# Mutations in a minibinder against a VOC domain-containing protein

The binder covered a stretch of β-strands and adjoining loops on its target, a VOC domain-containing protein from Pseudomonadota. The strands presented aromatic, aliphatic and polar side chains, while the loops mixed acidic residues with hydrophobic ones.

Target sequence: MTLKIGSELTCSMGVTDMTASIAWYERVMGCALLYRVDEIGWCELSTPMAGVNIGLSQLETVMQGGGATNVFEVADIEAAKAHLDAEGVRQDGDIQHVPGLVRLITFYDPDGNAFMFSQSEMSS

Starting binder, 66 residues in three helices: SELAARRADFLKWLRLEEGRELRFQAFSYARLVFKAARETGDPTASEKVRAFMDILVERMEAIQRQ

Backbone model:
Amino acid sequence: MTLKIGSELTCSMGVTDMTASIAWYERVMGCALLYRVDEIGWCELSTPMAGVNIGLSQLETVMQGGGATNVFEVADIEAAKAHLDAEGVRQDGDIQHVPGLVRLITFYDPDGNAFMFSQSEMSS
Amino acid sequence: SELAARRADFLKWLRLEEGRELRFQAFSYARLVFKAARETGDPTASEKVRAFMDILVERMEAIQRQ
């Protein structure tokens, strides 16, 4: 017998400004608001990846570091970086290149929650 | 009103580390209710979450009395 997990994942992270963060995720990550409940300081956003949602939790402060870094694959990391640049997104330097394996870029939401875009260079 | 003040205290408390456990209970319930609402068209999702919030207010107050 193996563990059975359903088809949906919600990645939860803390934010200090719910309205600004929703707009940021919609603009930067291609998310869409599913519902928002201000009475508990919570919303859920869909992402372009089917079955994966982002949950935003309203907090007084957001801990820097130590949280998960969610990695999204992209077909064209140069285009993804240009998008991050155009949106003024805080990034951890330039695209990191491991020749023959991968290209990566780390970036942050307004509260310092970390993400990466990844493009595989591994060919069959 | 007294209920409104208790709800405001609860929301502020939820944003703090000591509210973390009840915060995740509220989120988990909201996810279930809104998922069901999207699948069935049930318009009462927000009402259900608000009703659950009042249960959690009682739990917060019990924790604070310890």

All structures and outcomes here were computed, so they are plausible predictions that no experiment has checked. In each round, mutations were made in the best design so far, called the parent, and the variant was compared with it.

## Round 1: F27L

Binder F27, in helix 2, lay against the target's strand residues W42 and S57. With leucine, predicted affinity was essentially unchanged, and the parent was kept. L27 touched only W42, which suggested that an aromatic ring was dispensable here.

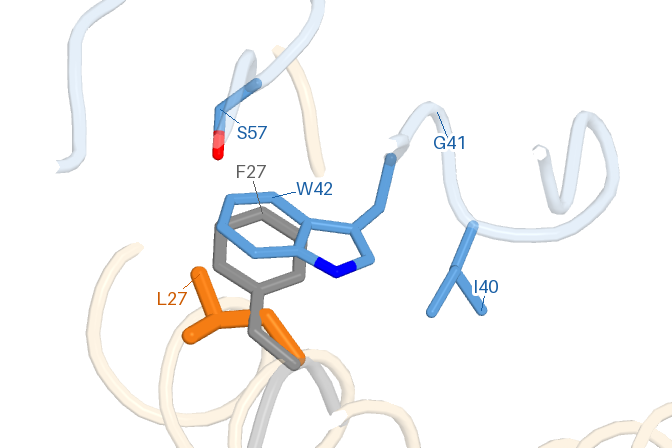
F27L, with the old side chain in gray, the new one in orange, and target I40, W42 and S57 in blue. Throughout, dashed lines are the polar contacts of just the one model drawn; the text goes by what most predictions agree on, which may be fewer bonds.

## Round 2: R23A+F24W

In helix 2, R23 rested on target L59, while F24 only grazed target S12. The variant was far inferior by the score and could not be placed reliably on the target. Either the shortened side chain at 23 or the bulky indole at 24 might have been responsible.

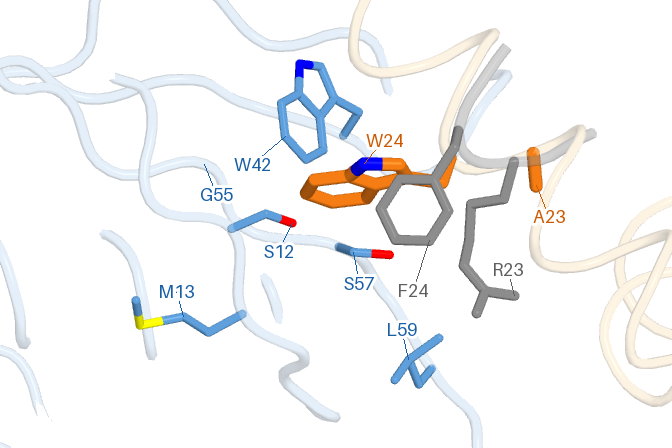
R23A+F24W laid onto the parent's pose, near target S12, W42 and L59.

## Round 3: A26L+R31L

Also in helix 2, A26 touched target I40, and R31 contacted target W42 and hydrogen-bonded to T10. Predicted binding was weaker, and no dependable pose emerged. Leucine may have crowded the space at 26, and it could not supply a side-chain hydrogen bond at 31, but these effects were not separated.

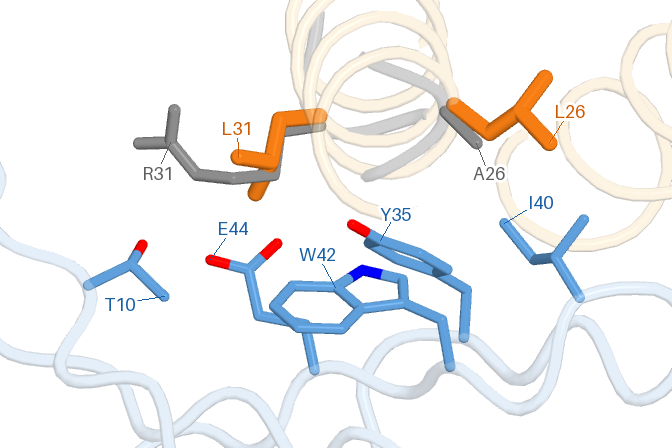
A26L+R31L beside target T10, I40, W42 and E44.

## Round 4: F34V

The ring of F34, in helix 2, sat on the target's strand residues Y35 and V37. Valine was disfavored by the calculation, and the binding mode became uncertain. Its short, branched side chain probably covered this hydrophobic patch poorly and may have suited the helix less well.

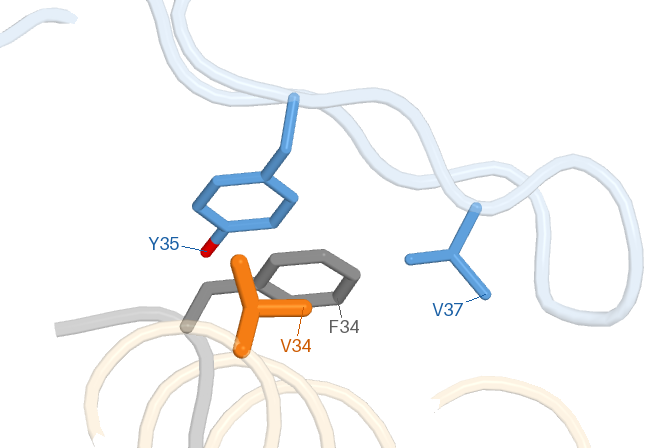
F34V beside target Y35 and V37.

## Round 5: F27Q

Glutamine replaced F27, the ring lying on target W42 and S57. The variant came out ahead in the prediction and became the parent. Q27 kept the W42 contact and hydrogen-bonded to S57, although binder R50 stopped packing against target E39. Glutamine likely suited this mixed site by offering methylene groups to the indole and an amide to the serine.

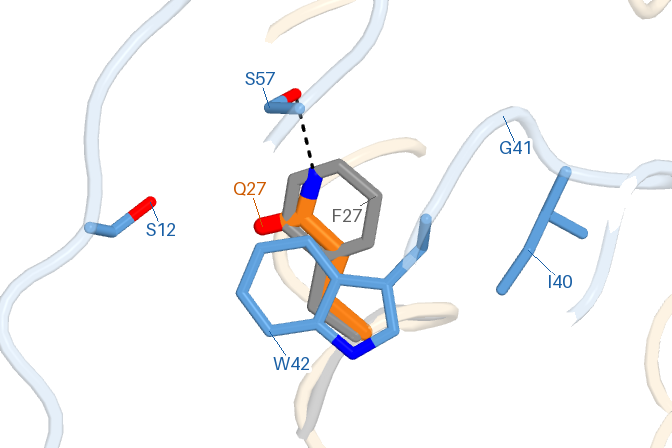
F27Q with target W42 and S57.

## Round 6: R38D

R38, late in helix 2, leaned on target L34. Aspartate gave lower predicted affinity and made no lasting contact with the target. It was probably too short to reach L34, and its negative charge may have been unwelcome near an acidic surface.

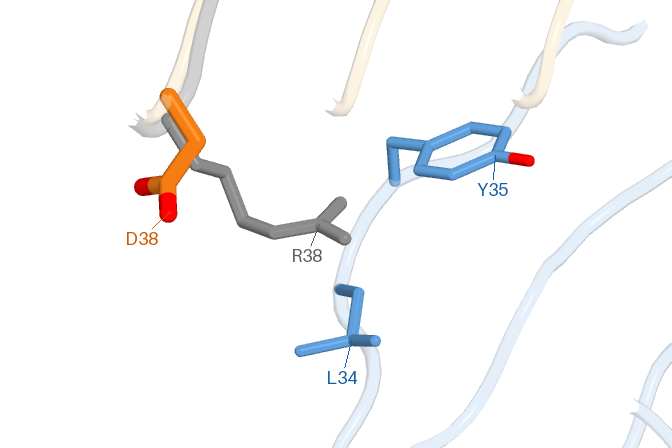
R38D near target L34 and Y35.

## Round 7: M53T+Q64L

In helix 3, M53 touched the target's loop residues E39 and I40, whereas Q64 had no steady partner. The pair was inferior by the score. T53 met V37 and I40, and L64 stayed off the interface. The binder also shifted, gaining some contacts but parting its L11, F34 and R38 from target I40, V37 and L34, respectively. That rearrangement may have been the cost, though neither mutation could be singled out.

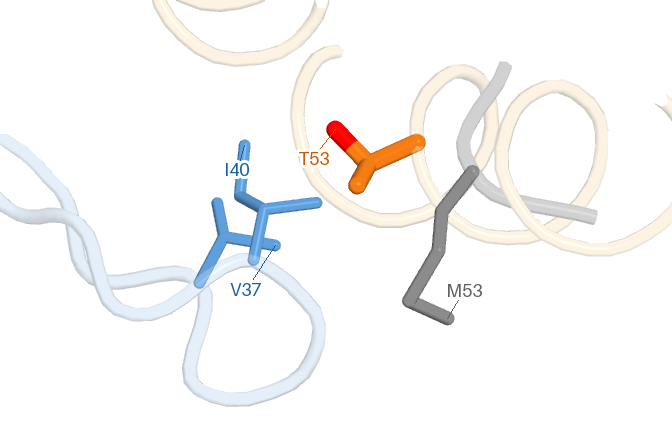
M53T near target V37 and I40, with the parent laid onto the new pose.

## Round 8: R15Y

R15, in helix 1, lay along target Q58, L59 and E60, with a backbone-to-backbone hydrogen bond to E60. Tyrosine came out about level, so the parent stayed. Y15 preserved all these contacts, and binder K35 settled against target E8. The tolerance was plausible, since a main-chain hydrogen bond needs no particular side chain.

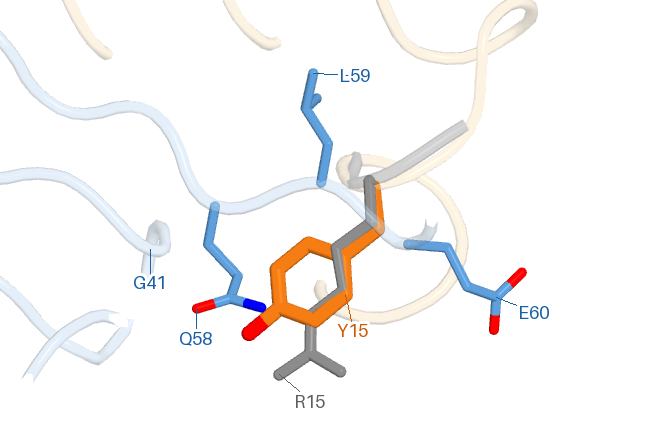
R15Y alongside target Q58, L59 and E60.

## Round 9: L14I

L14, in helix 1, packed against target I40. Its isomer left predicted binding about the same and was not carried forward. I14 still reached I40, and binder K35 again met target E8. An aliphatic group of equal size apparently served equally well.

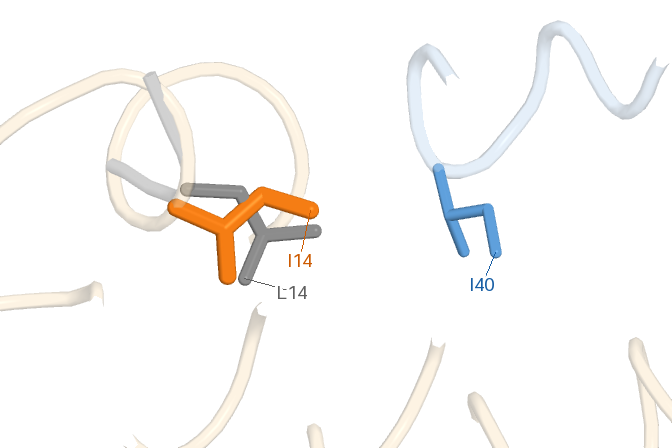
L14I next to target I40.

## Round 10: A26V+F34V

Valines replaced A26, which faced target I40, and F34, which covered target Y35 and V37. The variant fell far behind in the prediction, with no trustworthy pose. F34V alone had cost less, albeit in an earlier parent, so the added bulk at 26 probably contributed.

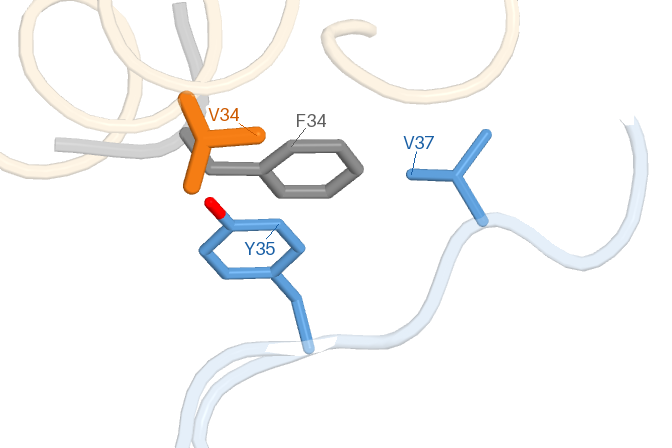
The F34V mutation of this pair, with target Y35 and V37.

## Round 11: L14F

An aromatic ring replaced L14, the neighbor of target I40. Predicted affinity was lower. F14 still touched I40, while binder V49 gained contacts with target V37 and I40, and binder R50 with target E39. These contacts did not explain the decline.

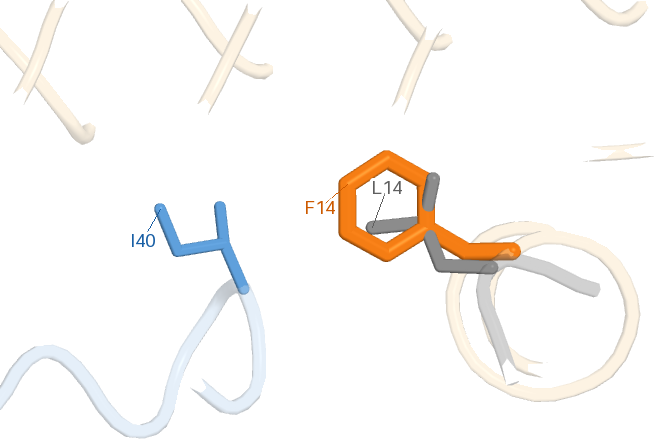
L14F next to target I40.

## Round 12: F34M+K35R

F34 lay on target Y35 and V37, and its neighbor K35 merely brushed target E8. The calculation disfavored the pair. Yet M34 retained both partners, and R35 formed salt bridges with target E8 and E44 and a hydrogen bond to T10. Flexible methionine may have fitted less well than a ring, or the new polar pairs may not have repaid the cost of shedding water.

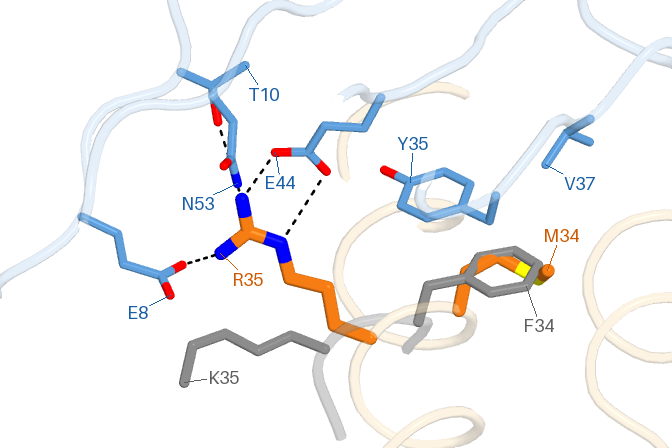
F34M+K35R among target E8, T10, Y35, V37 and E44.

## Round 13: R31K+F34V

R31 hydrogen-bonded to target T10 and touched W42, while F34 covered target Y35 and V37. Predicted binding was much weaker, and the binder's placement was unresolved. The drop exceeded that for F34V alone in the earlier parent, hinting that lysine could not stand in for arginine's broad guanidinium group.

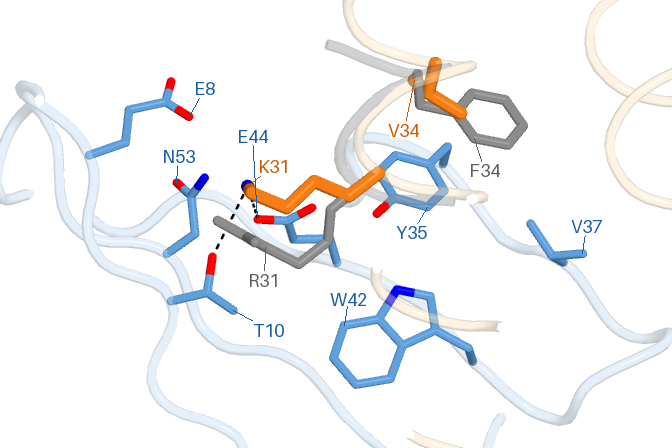
R31K+F34V with target T10, Y35, V37, W42 and E44.

## Round 14: S46L+M53T

In helix 3, S46 had no stable target contact, and M53 touched target E39 and I40. This variant was superior by the score and became the parent. L46 reached target V37, and T53 kept I40. Binder K35, V49 and R50 gained packing against target E8, V37 and E39, respectively. Since M53T had also appeared in a losing pair, added hydrophobic cover of V37 was an attractive explanation, but S46L was never tested alone.

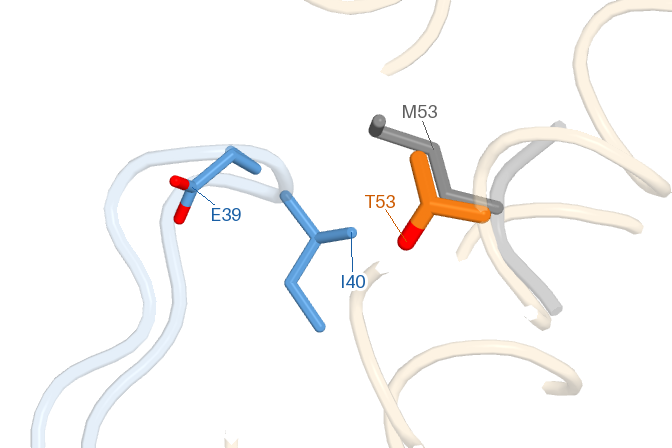
M53T beside target E39 and I40.

## Round 15: R23F+T53Y

Aromatic residues replaced R23, which lay on target L59, and T53, which lay on target I40. The calculation strongly disfavored the result and yielded no reliable pose. One or both rings may have been too bulky to fit against the target's loops.

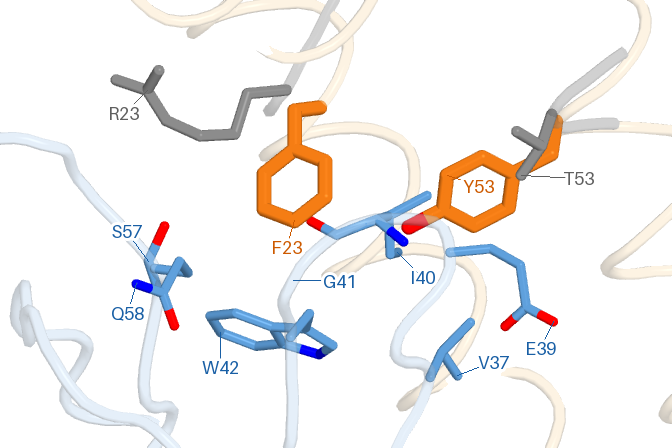
R23F+T53Y laid onto the parent's pose, near target E39, I40, W42 and Q58.

## Round 16: Q27E+V49L

Q27 touched target W42 and hydrogen-bonded to S57, while V49, in helix 3, contacted target V37. Predicted affinity hardly moved, and the parent was retained. Both new residues kept those interactions, suggesting that glutamate could fill glutamine's role. Elsewhere, binder R31 lost its hydrogen bond to target T10, and binder K35 and L46 drew away from target E8 and V37, without an evident net penalty.

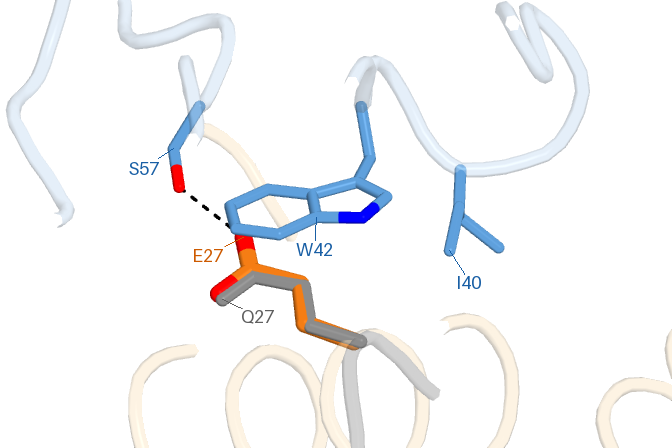
Q27E with target I40, W42 and S57.

## Round 17: L11A+L16R

L11, in helix 1, touched target I40, and L16, in the following loop, touched target E60. Predicted binding was stronger, and both mutations were carried forward. A11 only skimmed target D38 and E39, while R16 stayed against E60. A positive charge probably suited that acidic neighbor, although no salt bridge appeared and the smaller residue at 11 might also have helped.

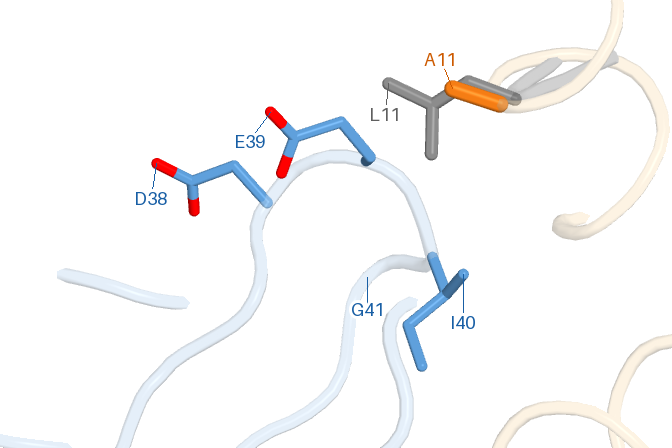
L11A near target D38, E39 and I40.

## Round 18: R23A+R38T

R23 and R38, toward opposite ends of helix 2, rested on target L59 and L34, respectively. Predicted affinity was far lower. Neither replacement held a steady target contact. Binder R31 lost its hydrogen bond to target T10 and its salt bridge with E44, binder F34 traded target V37 for L34, and binder K35 gained a salt bridge with target E8. The long arginines may have helped to seat the whole helix.

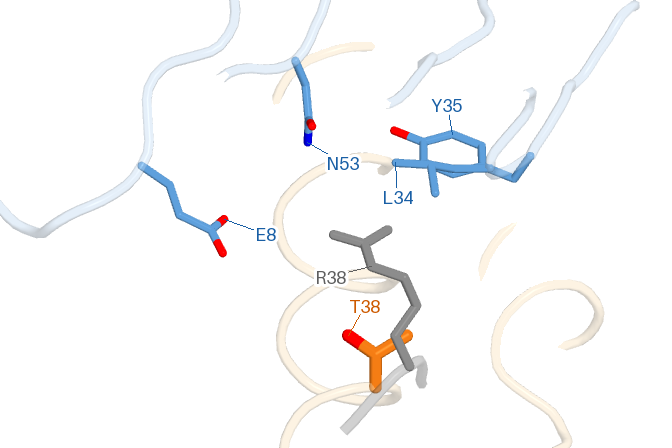
R38T near target E8, L34 and Y35.

## The resulting design and the target's preferences

The best design came from round 17 and carried L11A+L16R+F27Q+S46L+M53T. It was far superior to the start by the score, and its interface was predicted with confidence.

Final sequence: SELAARRADFAKWLRREEGRELRFQAQSYARLVFKAARETGDPTALEKVRAFTDILVERMEAIQRQ

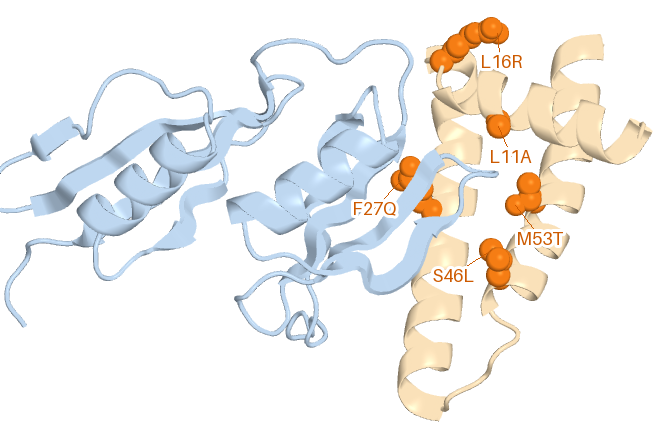
The final complex, with the target in pale blue, the binder in pale orange, and side chains that differ from the start as orange spheres.

The predictions favored an interface carried by binder helix 2. They preferred phenylalanine at 34 over target Y35 and V37, and a polar residue such as glutamine at 27, able to touch target W42 while hydrogen-bonding to S57. Arginine suited position 38, beside target L34. Paired mutations suggested, less directly, keeping alanine at 26 against target I40, arginine at 23 on target L59, and arginine at 31 among target T10, W42 and E44.

On the flanks, the predictions favored leucine or isoleucine at binder position 14 and accepted arginine or tyrosine at 15. Leucine at 46 with threonine at 53 suited target V37 and I40, and alanine at 11 with arginine at 16 suited the acidic loops, each supported only as a pair. The calculation disfavored valine at 34, aspartate at 38 and phenylalanine at 14, along with combinations that enlarged 26, put a ring at 53, or replaced R23 or R31. Extra contacts, even salt bridges, did not guarantee stronger predicted binding.